A lone cysteine sits among arginines and alanines on the largely helical binding site of this target, a DUF6306 domain-containing protein from an unclassified Sphingomonas.

Target sequence: MSARDDLLASLNELLEAERAGARVALDALKDAVSTKAEHLLRDVRADESRWCAMLSHHIARLGGQPSRQTGAFHGKAMAIADPIARLAFLNRGQAWVVRRLEALMPGVADDDALRGDLQAMWDSHRVNIGRTEDFLTTLKQPADQSK

Starting minibinder, 87 residues: MTKRDKFIIALGKKLSKEMGIENYDDNIANKIKDALEDEDNLDFLEFVYLLAIEKKSKKLEKIADLLNKLLYGTIDKEEVIEFIKKQ

Predicted complex (target, then binder):
């Protein structure tokens, strides 16, 4: 595969992962444990949908076909019945995206628009990961809930 | 189509007019309708954000953010009205 084909495959993998994460966040609203969890999930859903649009735009601009598929992560996440465990699993999925972005970024140095957008995507995920970790830590901190 | 879906479409059309989008075409209306018929609403937000990029329109981006917040109860109606008045 050419370098551009490798880039398009990576962008489509990210697109499918982002679509899956957005769908998990939306579906998880049905059993969110608190108003704070609802706000986190709505923010994640909107952000990941925005990044799906950004990825689709660049894939098309580079001559590829944006995927219409939802990544396998969605089914795996929704098989987790416990909403707290599911939220933690979603957050690990966001961390996976961060690692894939870090691996991808050196290869796009020549494309300022894509590099800038991928950087913004990276920044957004780091913020949302931290907010979710803080929320989950709060749930584990009460003395009787440490177990 | 539910009453809530009809309201969101009408609000989107109203916001588009107030933001000066004069060539509101059937393609945009059909994309909004198709997105709302998807119970997950994933295609709706993704399509509107993509349209915002394609049109280079921060106004369309704000419409998508606003519709998302209204659809899922994150923002109340008074906050939306105040946002519109300041545009």
């Amino acid at each position: 595969m050419s370098a551009r084909d490798d880039l398009l495959a990576s962008l489509n993998e990210l697109l499918e992962a982002e679509r899956a994460g957005a769908r998990v966040a939306l579906d998880a609203l049905k059993d969110a444990v608190s108003t704070k969890a609802e706000h986190l999930l709505r923010d994640v859903r909107a952000d990941e949908s925005r990044w799906c649009a950004m990825l689709s735009h660049h894939i098309a601009r580079l001559g590829g076909q944006p995927s219409r598929q939802t990544g396998a992560f969605h089914g795996k996440a929704m098989a987790i019945a416990d909403p707290i465990a599911r939220l933690a699993f979603l957050n690990r999925g966001q961390a996976w995206v961060v690692r894939r972005l870090e691996a991808l970024m050196p290869g796009v140095a020549d494309d300022d628009a894509l590099r800038g957008d991928l950087q913004a995507m990276w920044d957004s995920h780091r913020v949302n990961i931290g907010r979710t970790e803080d929320f989950l830590t709060t749930l584990k901190q009460p003395a009787d809930q440490s177990k | 189509m539910t009453k809530r879906d009809k309201f969101i479409i009408a609000l989107g059309k109203k916001l588009s007019k107030e933001m000066g989008i004069e060539n509101y075409d059937d393609n945009i209306a059909n994309k909004i309708k198709d997105a709302l018929e998807d119970e997950d609403n994933l295609d709706f937000l993704e399509f509107v954000y993509l349209l915002a990029i394609e049109k280079k329109s921060k106004k369309l981006e704000k419409i998508a953010d606003l519709l998302n917040k209204l659809l899922y109860g994150t923002i109340d109606k008074e906050e939306v009205i105040e946002f519109i008045k300041k545009q």

Every structure and binding verdict here comes from computation, not experiment. Each trial alters the baseline, the best design so far, and swaps always name binder residues.

Problem: Do Glu46Ile and Tyr72Met together make this design a weaker predicted binder?

Solution: No, a much stronger one, and both swaps enter the baseline. In the binder's third helix, Glu46 forms a salt bridge with target Arg19 and touches Cys52. Ile46 gives up the bridge and lies against target Cys52 and Ala53, a small nonpolar patch that plausibly suits it. In the fourth helix, Met72 keeps the tyrosine's contacts with target Leu26, Leu29, Arg42 and Arg45. Binder Asp40 and Asn41 also gain polar links to target Arg45. This trial cannot divide the credit between the swaps.

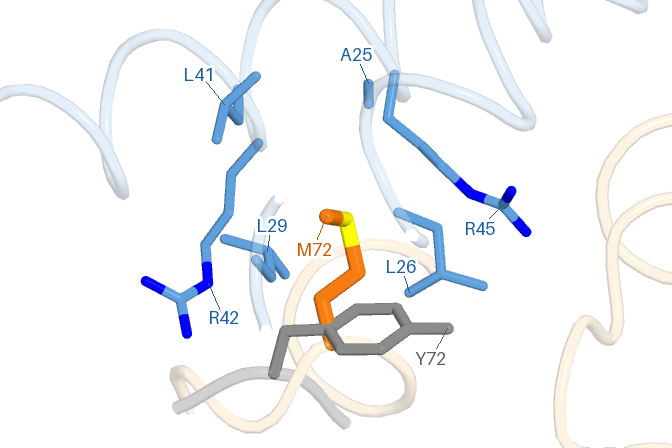
Tyr72Met beside target Leu26, Leu29, Arg42 and Arg45, with the old side chain gray, the new one orange and target residues blue. Here and below, any dashes link polar atoms that lie close in one sampled model; the description keeps to bonds found in a majority of the models.

Problem: Predict the direction in which Leu45Arg shifts affinity.

Solution: Downward; predicted affinity drops sharply. Binder Leu45, in the third helix, only grazes target Arg45 and Ser49, yet the variant has no reliable bound arrangement. A positive charge beside a target arginine may be repelled, or the leucine may support the binder's own fold.

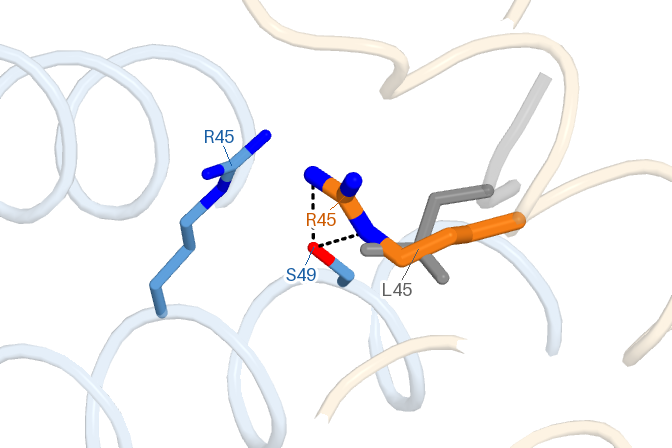
Leu45Arg near target Arg45 and Ser49.

Problem: In what direction, if any, would Glu54Asp with Glu61Asp move predicted binding?

Solution: Far downward. Binder Glu54, in the third helix, brushes target His57, while Glu61, in the fourth, pairs with target Arg50. The variant cannot be placed with confidence. Aspartate keeps the charge but is shorter and less suited to helices, which could matter at either position.

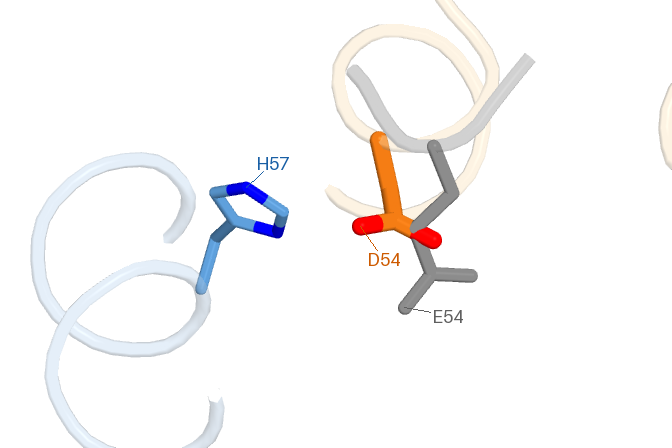
Glu54Asp near target His57, with the variant overlaid on the earlier design's pose.

Problem: Say what Glu61Lys does to predicted affinity.

Solution: It lowers it greatly. The salt bridge to target Arg50 gives way to neighboring positive charges, and binder Thr74 stops resting against target Arg42. Repulsion is a plausible cost in this baseline, though it need not decide the outcome in every setting.

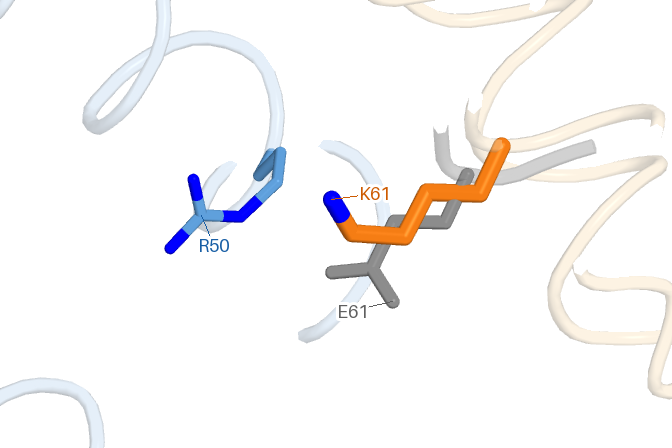
Glu61Lys beside target Arg50.

Problem: A variant carrying Ile46Glu and Asn68Ser is claimed to bind better than the baseline. Do the predictions agree?

Solution: No, it is predicted to bind far worse. Glu46 regains the bridge to target Arg19 and still touches Cys52 and Ala53, but brings charge onto that nonpolar patch. In the fourth helix, Asn68 hydrogen-bonds to the backbone of target Arg42 and rests on Ala46, whereas the shorter serine hardly reaches Ala46. Binder Asp40 also loses its bridge to target Arg45. Either swap could be responsible.

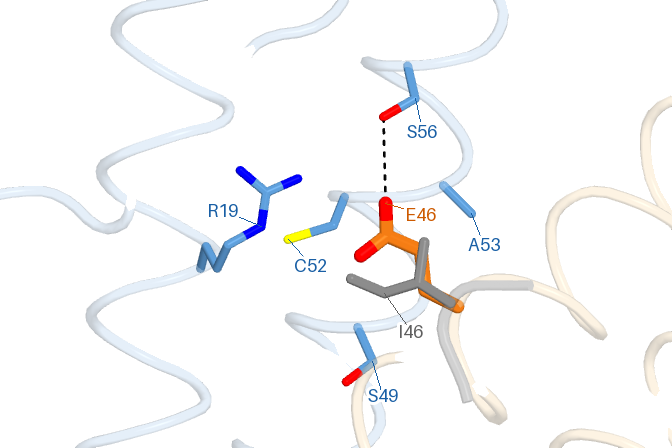
Ile46Glu among target Arg19, Cys52 and Ala53.

Problem: Do Lys33Tyr, Ile46Glu, Asn68Met and Met72Lys compromise predicted recognition of the target?

Solution: Yes, severely, and no dependable complex emerges. Binder Lys33, in the second helix, has no lasting target contact. The other swaps remove the hydrogen-bonding amide at 68 and put charges on nonpolar contacts at 46 and 72. Lys72 would also face target Arg42 and Arg45. These likely costs cannot be separated.

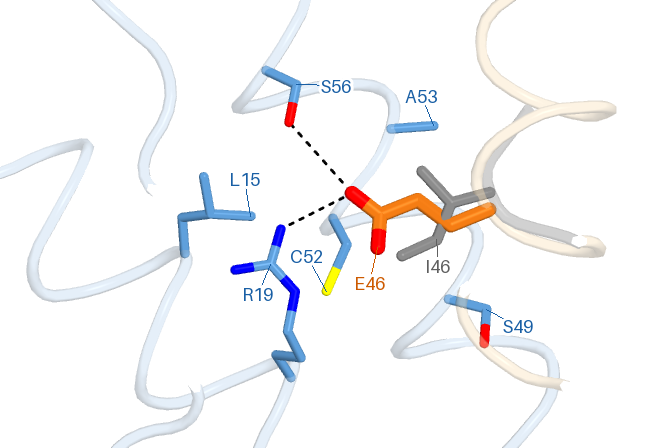
Ile46Glu near target Arg19, Cys52 and Ala53.

Problem: Is Gly73Gln expected to weaken binding?

Solution: Yes, predicted binding is weaker. Gly73, in the loop after the binder's fourth helix, lightly touches target Arg42, and glutamine makes no consistent contact. Binder Tyr49 gains target Ala53, but Asn41 loses its hydrogen bond to target Arg45 and Asn68 leaves target Ala46. The loop may need a backbone shape that glycine adopts more easily.

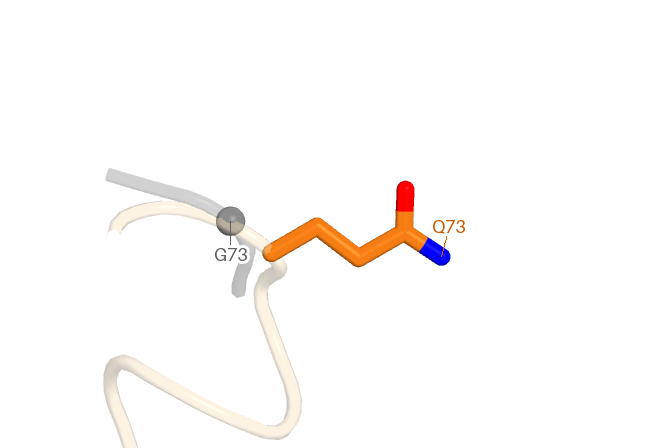
Gly73Gln, with no target residue near enough to draw.

Problem: Predict which way Thr74Asp shifts affinity.

Solution: Upward; affinity likely rises, and Asp74 joins the baseline. In the same loop, threonine rests against target Arg42 and hydrogen-bonds to it. Aspartate stays against that arginine and forms a salt bridge. With no other swap present, charge pairing is the likely reason for the gain.

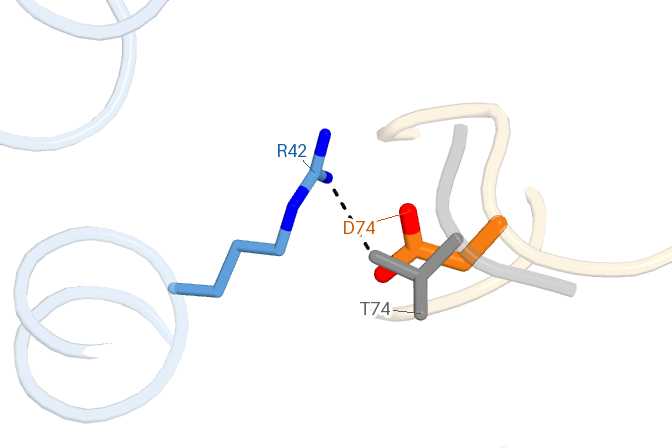
Thr74Asp beside target Arg42.

Problem: In what direction, if any, would Met72Tyr move predicted binding?

Solution: Steeply downward. Met72 nestles against target Leu29, Arg42 and Arg45. With tyrosine, the binder docks differently, and this residue meets target Met54 and His57 and hydrogen-bonds to Asp117. The flexible methionine may fit the original spot better than a rigid ring, suggesting that it contributed to the first trial's gain.

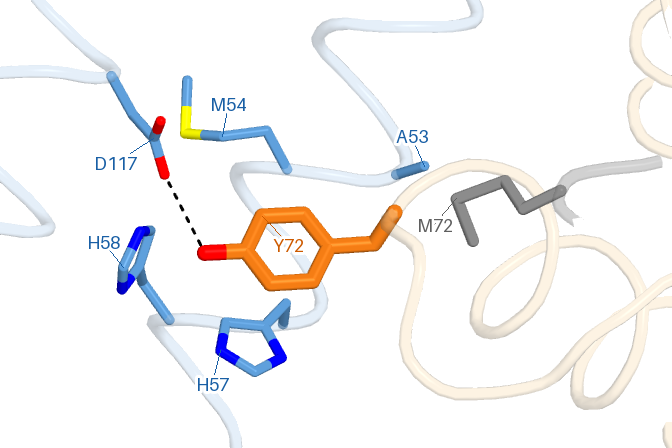
Met72Tyr near target Met54, His57 and Asp117, with the earlier binder overlaid on the variant's pose.

Problem: Say what Ala10Val, Ser16Thr, Glu61Lys and Lys77Tyr together do to predicted affinity.

Solution: They raise it, and all four are carried forward. Binder positions 10 and 16, in the first helix, and 77, in the fifth, have no steady hold on the target before or after. Lys61 again trades a salt bridge for a like charge near target Arg50. Elsewhere, binder Glu39 gains a bridge to target Lys30, Asp43 switches from target Arg68 to Arg19, and Tyr49 gains target Ala53, while Ile53 and Asn68 lose some packing. Since Glu61Lys alone hurt an earlier baseline, a subtle repositioning may offset its cost here. The contacts do not reveal which swap helps.

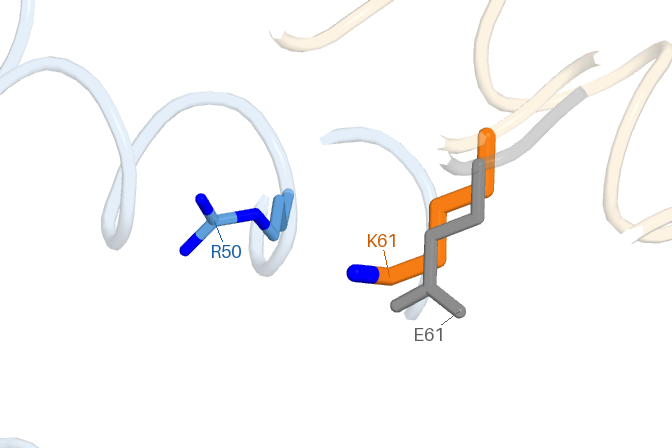
Glu61Lys near target Arg50.

Problem: On this baseline, the Met72Tyr variant is claimed to be the better predicted binder. Agree or disagree?

Solution: Disagree; it is predicted to bind worse. Tyrosine stays by target Leu29 and Arg42 this time, gaining Leu26 but losing Arg45. Binder Ile53 picks up target Met54, but Asp43 loses its bridge to target Arg19, and Tyr49 and Leu50 leave target Ala53. The ring may nudge the third helix out of place.

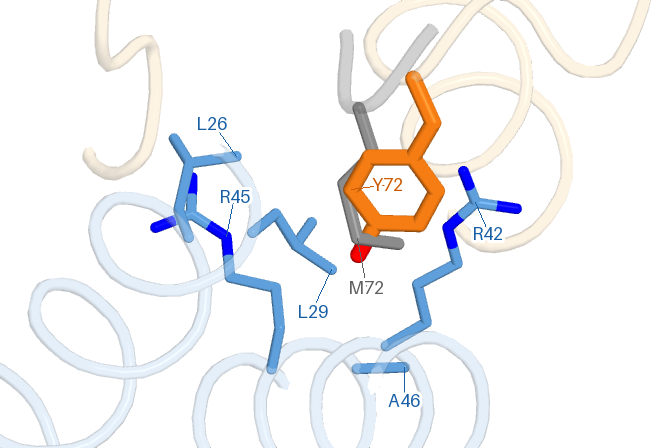
Met72Tyr among target Leu26, Leu29, Arg42 and Arg45.

Problem: Do Leu45Val, Ile46Gln, Asn68Thr and Asp74Glu compromise recognition in the predictions?

Solution: Yes, heavily, leaving no trustworthy binding mode. Glutamine brings a polar group to target Cys52 and Ala53, threonine replaces an asparagine that now hydrogen-bonds to target Ser49, and glutamate lengthens the partner of target Arg42. Valine and threonine also favor helices only weakly. No single swap can be blamed.

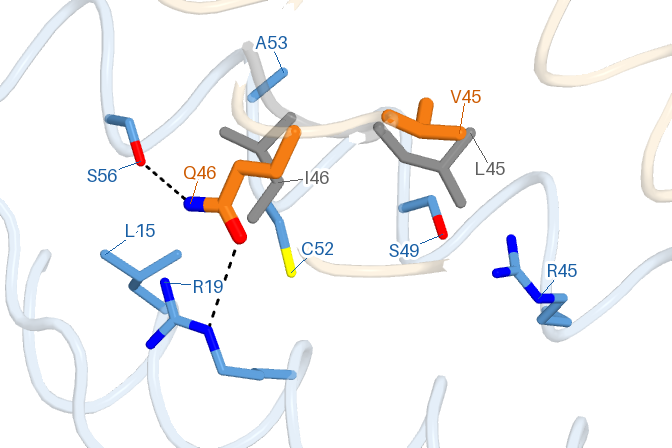
Ile46Gln and Leu45Val near target Arg45, Ser49, Cys52 and Ala53.

Problem: Does Leu50Lys make this a weaker predicted binder?

Solution: No, predicted binding is about unchanged, and the baseline stays. Leu50, in the third helix, lies on target Ala53, Ser56 and His57. Lysine keeps Ala53 and Ser56, perhaps through its hydrocarbon stem. Binder Asp43 regains target Arg68 and Ile53 gains target Met54, while Asn68 loses its bond to target Ser49.

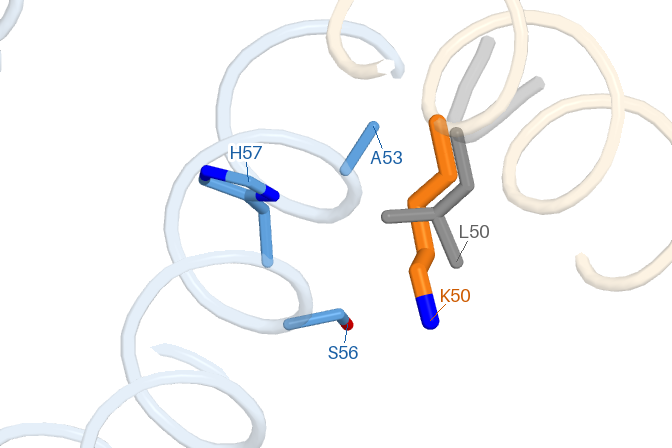
Leu50Lys beside target Ala53, Ser56 and His57.

Problem: Predict the direction in which Tyr49Asp and Ile53Trp shift affinity.

Solution: Downward; affinity likely falls a long way. Both lie in the third helix. Tyr49 covers target Ser49, Arg50 and Ala53, while aspartate keeps only Ala53. Ile53 sits on target Ala53 and His57, while the bulkier tryptophan meets Met54, His57 and Asp117. Binder Glu39, Leu50 and Asn68 also lose contacts. Lost aromatic surface, added bulk or both may unsettle the helix.

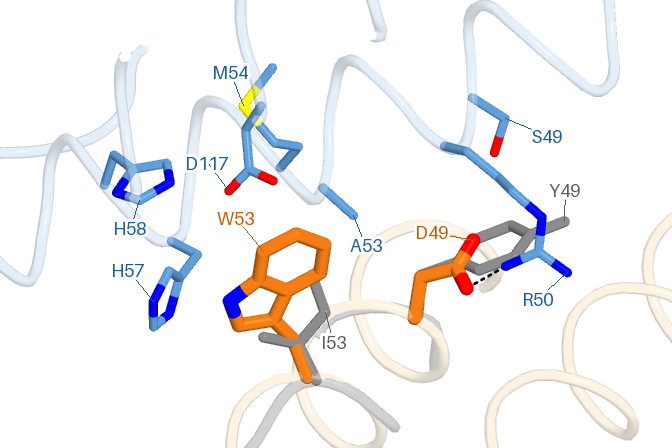
Tyr49Asp and Ile53Trp near target Ser49, Arg50, Ala53, Met54, His57 and Asp117.

Problem: In what direction, if any, would Leu50Gly with Lys85Glu move predicted binding?

Solution: It stays roughly put, so neither swap is kept. Glycine sheds the leucine's contacts apart from a faint touch on target Ala53, and binder position 85, in the fifth helix, has no regular target contact with either side chain. Together with the lysine result, this suggests that Leu50 contributes little.

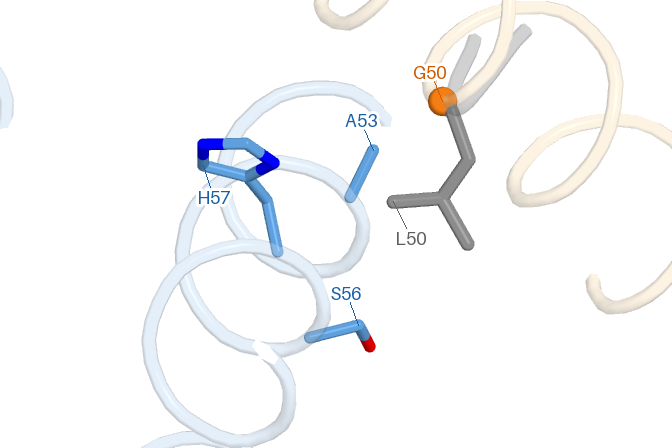
Leu50Gly near target Ala53, Ser56 and His57.

Problem: Say what Leu42Thr, Ile46Asp, Tyr49Asp and Met72Glu do to predicted affinity.

Solution: They lower it greatly, and the variant finds no convincing fit. Leu42, early in the third helix, rests against target Arg19, Ala22 and Ser49, and the other three positions also supply packing. Acids might seem to suit an arginine-rich site, but these swaps together probably strip away too much nonpolar surface.

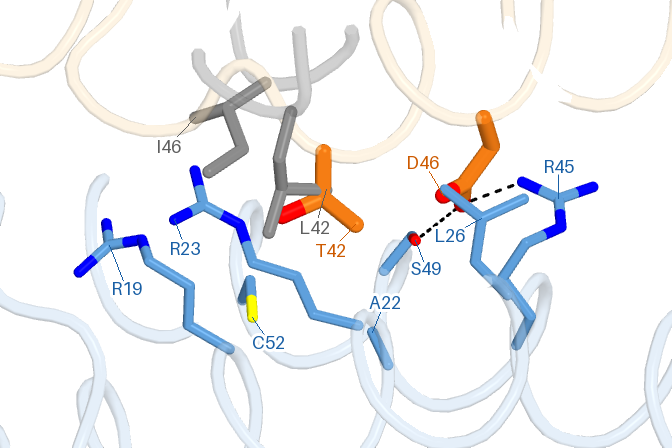
Leu42Thr and Ile46Asp near target Arg19, Ala22, Ser49 and Cys52.

The best design comes from the tenth trial and carries Ala10Val, Ser16Thr, Glu46Ile, Glu61Lys, Tyr72Met, Thr74Asp and Lys77Tyr. Its interface is confidently modelled, and it is predicted to bind far better than the start.

Final sequence: MTKRDKFIIVLGKKLTKEMGIENYDDNIANKIKDALEDEDNLDFLIFVYLLAIEKKSKKLKKIADLLNKLLMGDIDYEEVIEFIKKQ

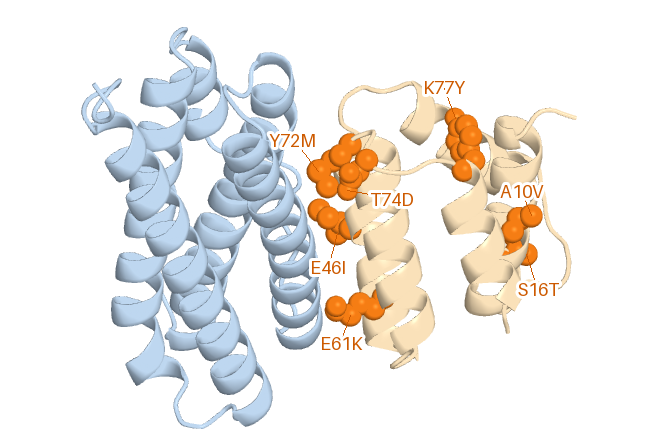
The whole final complex, with the target pale blue, the binder pale orange and side chains that differ from the start as orange spheres.

For this target, the predictions favor a nonpolar center flanked by acids. Binder Leu42, Ile46, Tyr49 and Ile53 cover the surface from target Ala22 across Cys52 and Ala53 to His57, and Asn68 hydrogen-bonds to target Ser49, although these positions were changed only in combinations. Single swaps support methionine over tyrosine at 72, against target Leu29, Arg42 and Arg45, and aspartate at 74, paired with Arg42. Around the center, binder Glu39 pairs with target Lys30, Asp40 with Arg23 and Arg45, Asp43 with Arg19, and Asp65 with Arg50.

Position 50 appears tolerant, while lysine at 61 fares well only alongside other swaps. The predictions favor keeping Leu45 and Gly73 despite their light contacts. They argue against arginine at 45 and against combinations that make the central packing positions polar or charged.